Scientist: The target is the microcin J25-processing protein McjB C-terminal domain-containing protein from Pseudomonas.

Target sequence: MLRSAALELATSFRLAVEMVVQTDDVPMHIQGFPRGCCGIISELMGDYLNTVGLGEFFYVCGMKDGASHAWLEVDGLIVDITGDQFPDRSSIYADTPDAWYGEWEEDIKHLAVHEPSAFFYGEERRFLERVLEHINRNEAAGAGLPK

Starting minibinder: MVVLTRELAVIFDEEEGTIYKYFEGEDGRLYALLTPASNPGEPNPEQIEVTPEEIERAIAKFEILEQQRRRLEEAIERARRR

Co-folded model of the target and the binder:
Amino acid sequence: MLRSAALELATSFRLAVEMVVQTDDVPMHIQGFPRGCCGIISELMGDYLNTVGLGEFFYVCGMKDGASHAWLEVDGLIVDITGDQFPDRSSIYADTPDAWYGEWEEDIKHLAVHEPSAFFYGEERRFLERVLEHINRNEAAGAGLPK
Amino acid sequence: MVVLTRELAVIFDEEEGTIYKYFEGEDGRLYALLTPASNPGEPNPEQIEVTPEEIERAIAKFEILEQQRRRLEEAIERARRR
Repeated sequence: MLRSAALELATSFRLAVEMVVQTDDVPMHIQGFPRGCCGIISELMGDYLNTVGLGEFFYVCGMKDGASHAWLEVDGLIVDITGDQFPDRSSIYADTPDAWYGEWEEDIKHLAVHEPSAFFYGEERRFLERVLEHINRNEAAGAGLPK
Repeated sequence: MVVLTRELAVIFDEEEGTIYKYFEGEDGRLYALLTPASNPGEPNPEQIEVTPEEIERAIAKFEILEQQRRRLEEAIERARRR
């Protein structure tokens, strides 16, 4: 139940990000999605998922061979929508950890949240708002009948 | 590894080129996560413990949203009572 809901919402979020990054008003550090932005994308998605009350999502940063990667964790599940920057990894992962996630050493873990800042004021929040608007339009267009 | 629970504030130290995100940890202590401003979309696994005095200097020096400044001040008070 949680796994399938997480997969559904992560899929919607990823698809919306893919559409929004093709527009003109995208923060420089997100324009290369899915590369170069796993940290900020995980923060934004985790903030969304926590805000809608799906669960208590944690932001996790792991290290492997000098590289860093970030994803979300909730109740023993991993949710990751930037994994396809790596070979043979899916664009959307929502499941218990497979062996690949076990290769990373988890160095940082915090409750997922995105706080606004005085210096990047507005641009990351505007990006998230545009992503959420796209999700809402797709749900309405995608036949939106509850199960 | 200390699990962090509540993000309090975000500060940019322009001279250092570093973004600081301040948190309370599960241990009741205060921490900062550091991200280079040149690469703000990538995670940087650098975490340091911070003292109330270090946070007070940051509040005095840097631009902080008012609600976040109040959260930092409240967190310092909690940390000092421990």

Every structure and binding outcome here is a computed prediction, not a measurement.

For the first step, are tyrosine in place of binder Asn44 and methionine in place of Leu65 a help, a hindrance, or neither?

Colleague: A predicted hindrance. Leu65 rests against target Pro116, Ser117 and Ala118, whereas methionine keeps only Pro116. Tyr44 just grazes the target, and its loop loses hydrogen bonds to target Gly36 and Ser68. The starting design remains the parent sequence, which changes only when a variant beats it.

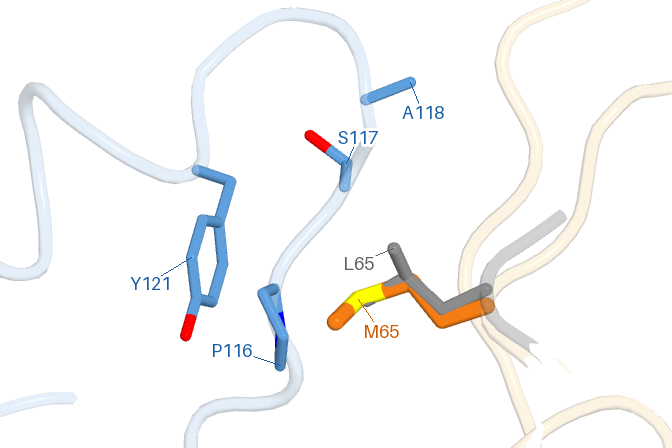
Methionine in place of Leu65, with the old side chain gray, the new one orange, and target Pro116, Ser117, Ala118 and Tyr121 blue. The close-ups each come from a single predicted structure, whose polar contacts are dashed; only those that persist from model to model count as bonds in the text.

Scientist: How do threonine in place of binder Ile11 and leucine in place of Pro45 change binding?

Colleague: They erode predicted binding. Position 11 only brushes target Phe119 either way, but leucine gives up proline's contact with target Met63. Binder Pro43 also loses its hydrogen bond to target Ser68, so the rigid Pro45 may help shape this loop.

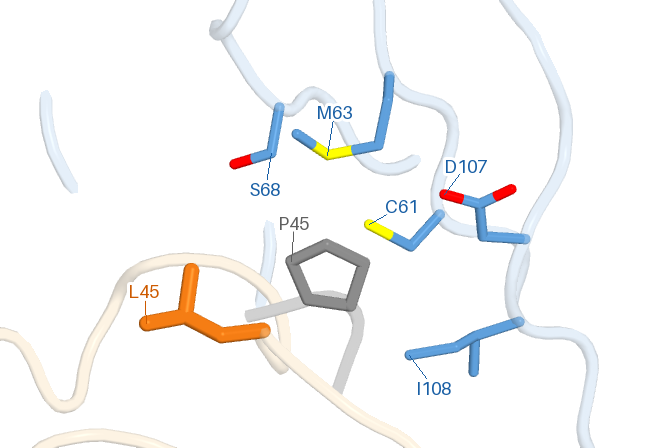
Leucine in place of Pro45, with target Met63, Ser68 and Ile108.

Scientist: True or false: a binder with alanine in place of Leu33 and aspartate in place of Glu46 outperforms the parent sequence.

Colleague: False, it is predicted to underperform badly. Leu33 sits against target Ile108, which the short alanine scarcely reaches, while position 46 stays peripheral. Binder Leu4 also loses its backbone hydrogen bond to target Leu111.

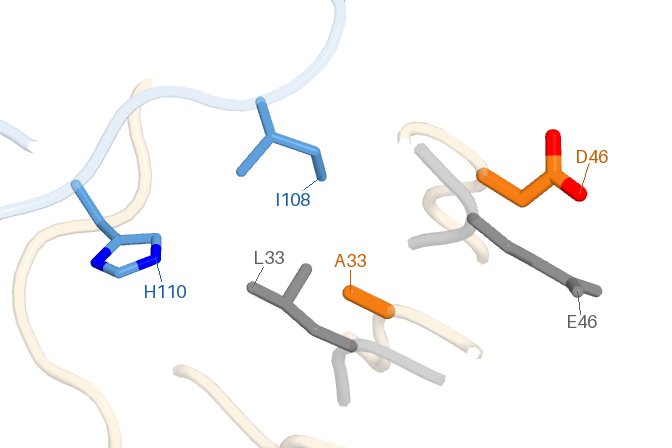
Alanine in place of Leu33 and aspartate in place of Glu46, with target Ile108 and His110.

Scientist: How would phenylalanine in place of Leu33 and valine in place of Arg71 change the binder's engagement?

Colleague: They sharply weaken modelled engagement, leaving no reliable bound structure. Valine cannot reproduce Arg71's salt bridge to target Glu115, and phenylalanine may crowd target Ile108. Either could be responsible.

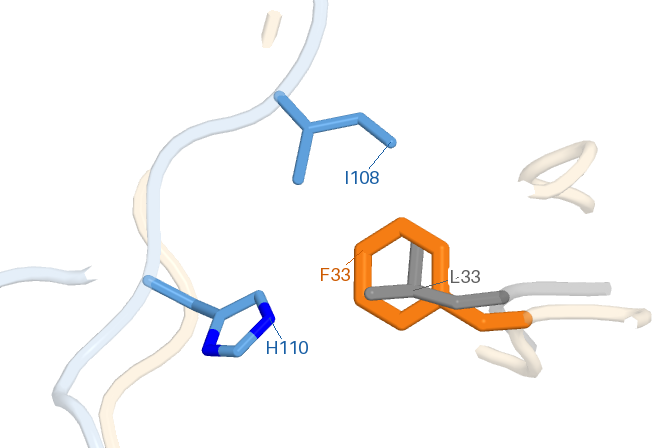
Phenylalanine in place of Leu33, with target Ile108 and His110.

Scientist: What is your verdict on arginine in place of binder Gly41 and valine in place of Pro45?

Colleague: A hindrance, by prediction. Gly41 hydrogen-bonds to the backbone of target Gly39 and Ile40. Arginine instead forms salt bridges with target Glu43 and Glu124, but the binder shifts. Its Lys21 loses the bridge to that same Glu43, and position 45 leaves target Met63.

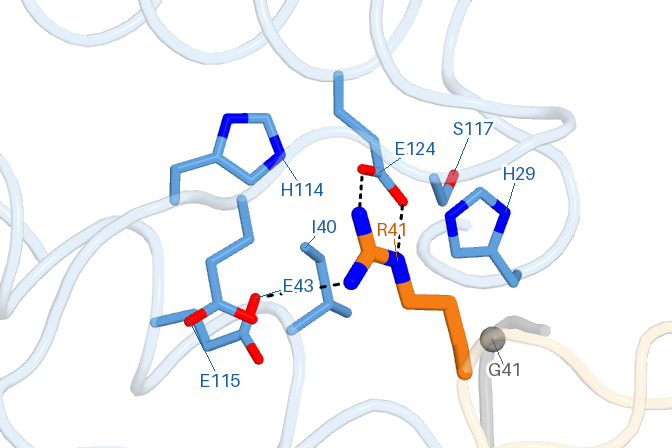
Arginine in place of Gly41 near target Ile40, Glu43 and Glu124, with the old binder overlaid on the new pose.

Scientist: Briefly, what do methionine in place of binder Leu4 and tryptophan in place of Pro43 do?

Colleague: They severely erode predicted binding, and no trustworthy pose emerges. Leu4 pairs with the backbone of target Lys109 and Leu111, while Pro43 nestles among target Cys38, Gly39, Cys61 and Ala70. Tryptophan may simply not fit there.

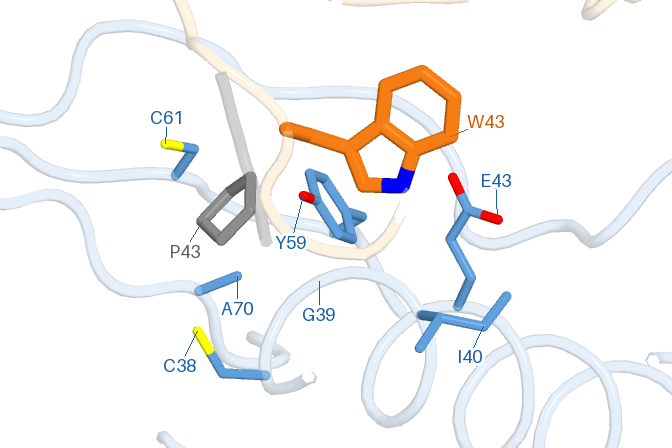
Tryptophan in place of Pro43, overlaid on the parent pose beside target Cys38, Cys61 and Ala70.

Scientist: Would arginine in place of both binder Leu33 and Glu42 outperform the parent sequence?

Colleague: No, it is expected to fall far short, with no dependable placement. Arg33 would bring charge against the nonpolar target Ile108, and Arg42 might disturb the backbone hydrogen bond that Glu42 makes to target Gly36.

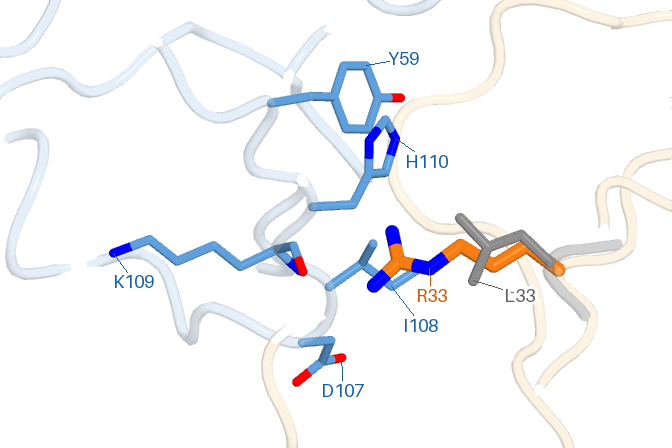
Arginine in place of Leu33, overlaid on the parent pose beside target Tyr59, Ile108 and His110.

Scientist: How does engagement respond to valine in place of binder Leu4 and asparagine in place of Gly41?

Colleague: It weakens greatly in the prediction, and the pose becomes uncertain. Valine may not match leucine's reach to target His110. Glycine permits unusual backbone angles, which its bonds to target Gly39 and Ile40 may require.

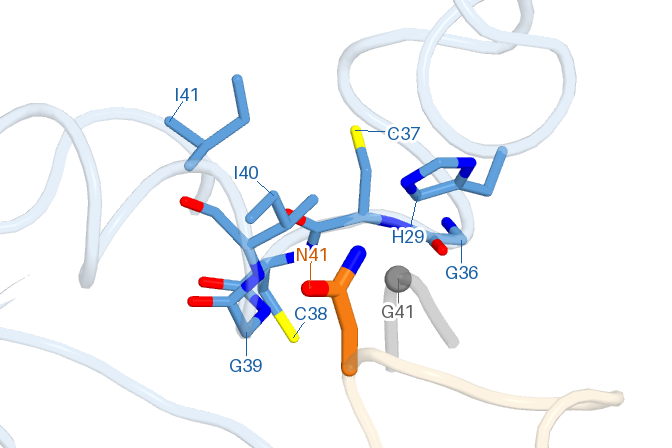
Asparagine in place of Gly41, overlaid on the parent pose beside target His29, Gly39 and Ile40.

Scientist: Do glutamine in place of binder Met1 and arginine in place of Glu42 help or hinder?

Colleague: They are a major predicted hindrance, yielding no convincing complex. Met1 lies along target Asp107, Ile108 and Lys109, where polar glutamine may sit less well. The charge reversal beside target Gly36 is again a suspect, though it is not isolated.

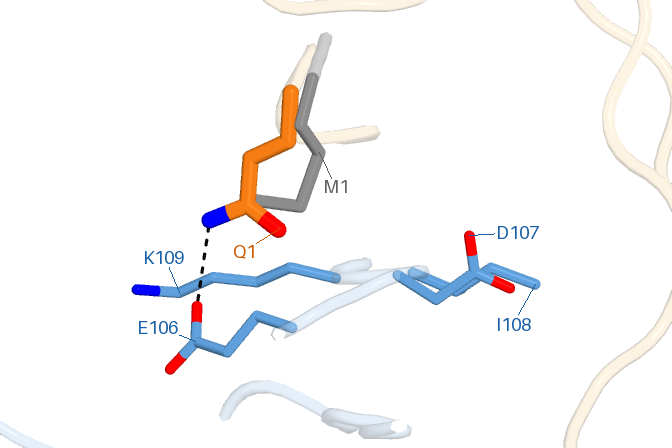
Glutamine in place of Met1, with target Asp107, Ile108 and Lys109.

Scientist: What happens with leucine in place of binder Met1 and serine in place of Pro45?

Colleague: Computed binding erodes. Leucine keeps target Asp107 and Ile108 but loses Lys109. Serine, more flexible and polar than proline, makes no lasting contact where Pro45 meets target Met63.

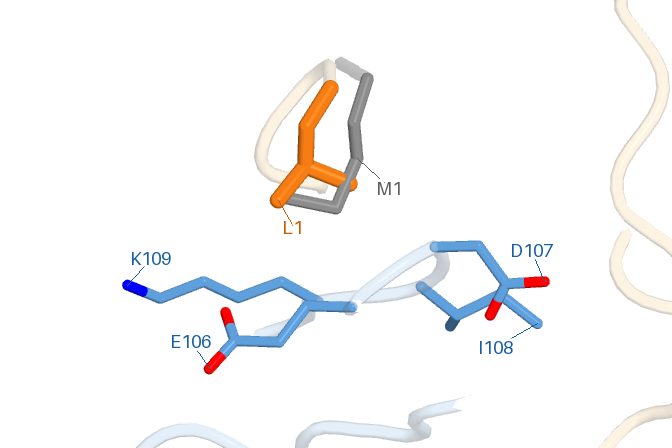
Leucine in place of Met1, with target Asp107, Ile108 and Lys109.

Scientist: True or false: isoleucine in place of binder Pro45 with lysine in place of Leu65 beats the parent sequence.

Colleague: False, it is predicted to do far worse. Isoleucine loses target Met63, and lysine only skims target Pro116 and Ser117, a surface that seems to suit leucine's branched, nonpolar shape. The loop's hydrogen bonds to target Gly36 and Ser68 go too.

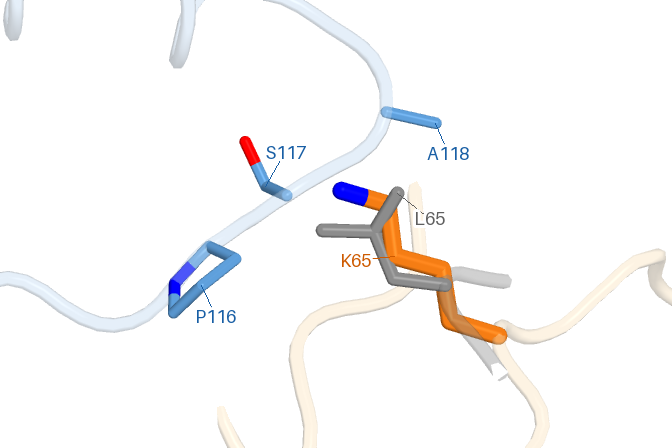
Lysine in place of Leu65, with target Pro116, Ser117 and Ala118.

Scientist: How would asparagine in place of binder Lys21 and threonine in place of Pro43 affect engagement?

Colleague: They weaken it drastically in the model, which cannot place the binder with confidence. Asparagine lacks the charge and length for Lys21's salt bridge to target Glu43, and threonine removes the ring seated against target Cys38 and Cys61. The parent sequence is still the starting design.

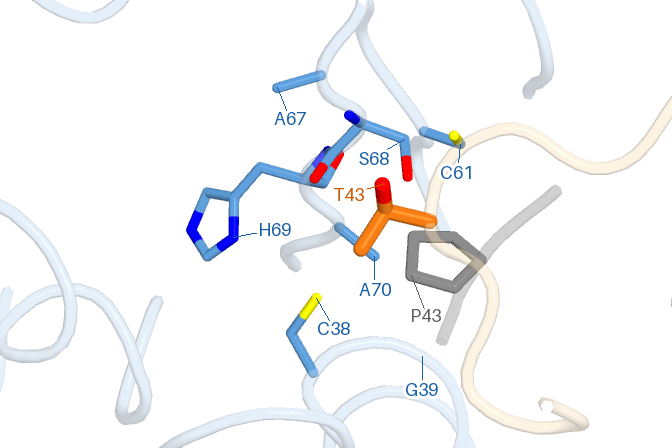
Threonine in place of Pro43, overlaid on the parent pose beside target Cys38, Cys61 and Ser68.

Scientist: Your verdict on valine in place of binder Glu7 and arginine in place of Thr35?

Colleague: A large predicted help, and both substitutions enter the parent sequence. Valine keeps the contacts with target Val113 and Glu115 while removing a negative charge, plausibly easing repulsion. Arg35 just reaches target Tyr59, whereas threonine has no stable partner. Binder Pro43 gains a backbone hydrogen bond to that tyrosine, and binder Leu33 moves from target Ile108 to His110. Neither substitution can take sole credit.

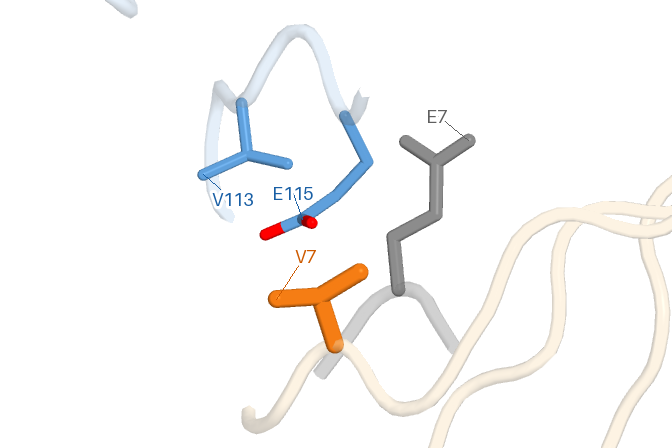
Valine in place of Glu7, with target Val113 and Glu115.

Scientist: How do tyrosine in place of binder Pro40 and leucine in place of Pro45 change binding?

Colleague: They erode predicted binding heavily. Tyrosine keeps target His29, reaches Phe120 and hydrogen-bonds to Glu124. However, leucine loosens the contact Pro45 now makes with target Ile108, and binder Asn44 leaves target Cys61 and Met63. Removing both prolines may cost the loop its shape.

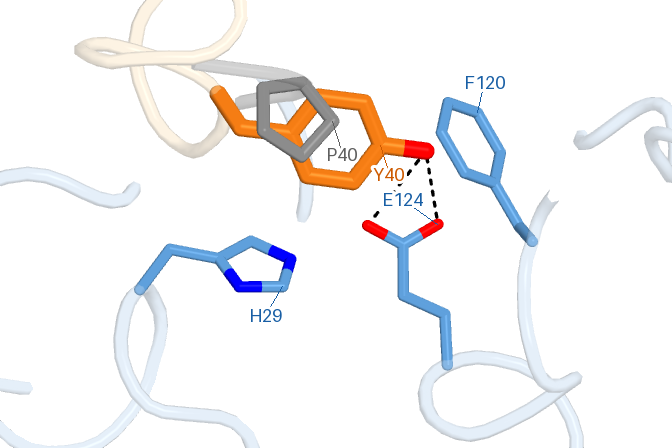
Tyrosine in place of Pro40, with target His29, Phe120 and Glu124.

Scientist: True or false: glutamate in place of binder Val2 with arginine in place of Lys21 outperforms the parent sequence.

Colleague: False, it is expected to underperform by a wide margin, with no credible pose. Val2 hardly meets target Lys109, and arginine could in principle keep the bridge to target Glu43, so the contacts do not explain this result.

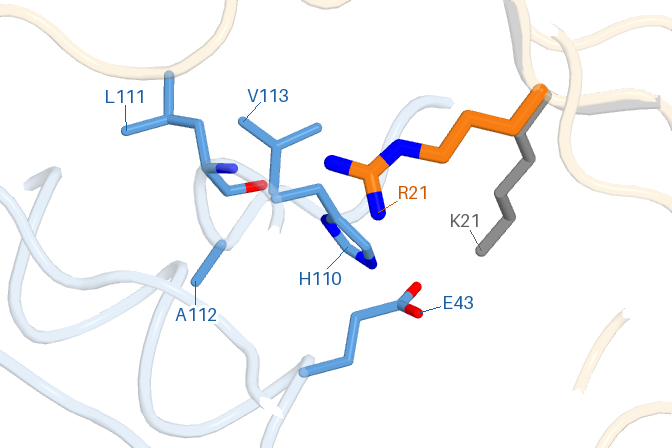
Arginine in place of Lys21, overlaid on the parent pose beside target Glu43, His110 and Val113.

Scientist: How would phenylalanine in place of binder Val7 and arginine in place of Asn44 change engagement?

Colleague: They strengthen modelled engagement, and both are carried forward. Arginine stays against target Cys61 and Met63 and turns asparagine's hydrogen bond with target Asp107 into a salt bridge. Phenylalanine offers a larger nonpolar surface to the same target Val113 and Glu115. Either or both may contribute.

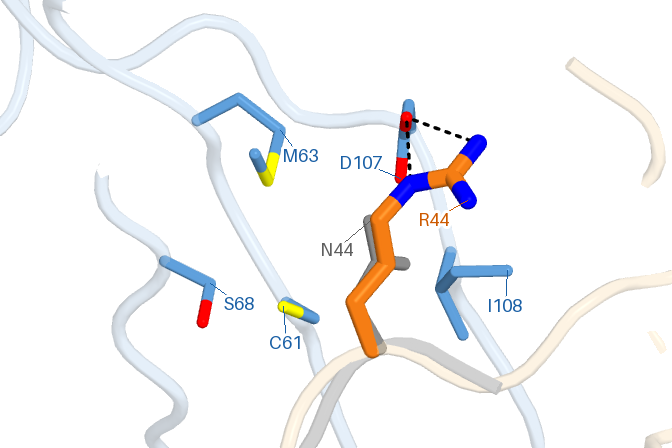
Arginine in place of Asn44, with target Cys61, Met63 and Asp107.

Scientist: Are methionine in place of binder Phe7 and lysine in place of Arg71 a help, a hindrance, or neither?

Colleague: A predicted hindrance. Methionine still meets target Val113 and Glu115, and lysine preserves the salt bridge to the latter. Binder Pro45 loses target Ile108, but the contacts at the substituted positions offer no clear cause.

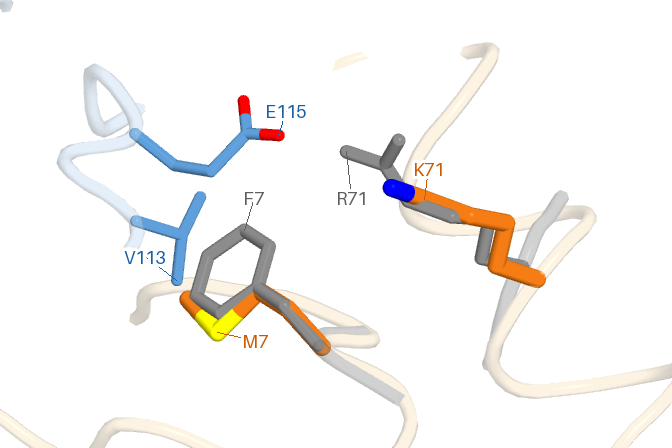
Methionine in place of Phe7 and lysine in place of Arg71, with target Val113 and Glu115.

Scientist: What do lysine in place of binder Leu4 and valine in place of Ile55 do to binding?

Colleague: They greatly erode predicted binding. Position 4 loses its backbone pairing with target Lys109 and Leu111, and lysine lies against target Phe58 and Lys109 instead. The binder shifts, its Thr5 takes over the Lys109 pairing and its Met1 comes away, suggesting that the strand slips out of register. Position 55 stays off the interface.

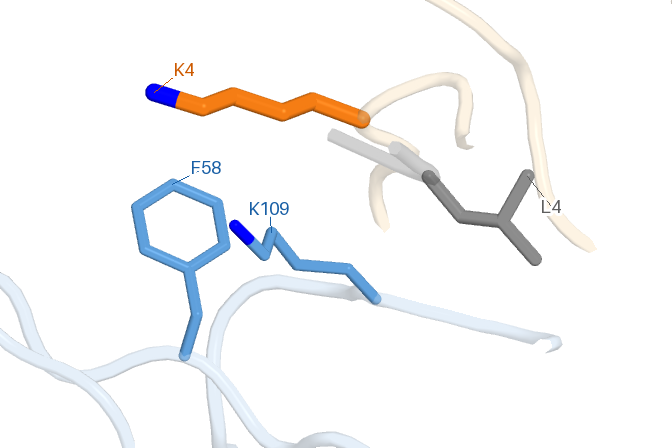
Lysine in place of Leu4 near target Phe58 and Lys109, with the old binder overlaid on the new pose.

Scientist: Which design is best overall?

Colleague: The one with phenylalanine in place of Glu7 and arginine in place of both Thr35 and Asn44. It is predicted to bind far better than the start, with a confidently modelled interface.

Final sequence: MVVLTRFLAVIFDEEEGTIYKYFEGEDGRLYALLRPASNPGEPRPEQIEVTPEEIERAIAKFEILEQQRRRLEEAIERARRR

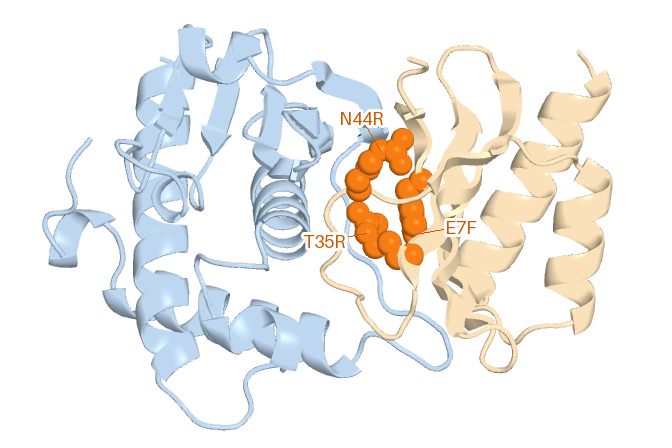
The final complex, with the target pale blue, the binder pale orange, and the substituted Phe7, Arg35 and Arg44 as orange spheres.

Scientist: So what does this target want from a binder?

Colleague: The predictions favor a strand that pairs through Leu4 with target Lys109 and Leu111, supported by binder Met1 and Val3. They favor nonpolar side chains around it: Phe7 against target Val113 and Glu115, Leu33 against target His110, and Leu65 along target Pro116 to Ala118. Positive charges meet the target's acids, with binder Lys21, Arg44 and Arg71 bridging to Glu43, Asp107 and Glu115 respectively, while binder Arg35 hydrogen-bonds to target Tyr59.

They also favor keeping Pro40, Gly41, Pro43 and Pro45 in the binder's loop, even when a replacement offers new contacts. They argue against an acid at position 7, charge at positions 4, 33 or 65, and resizing Leu33. Because the substitutions come in pairs, each preference at a single position remains an inference.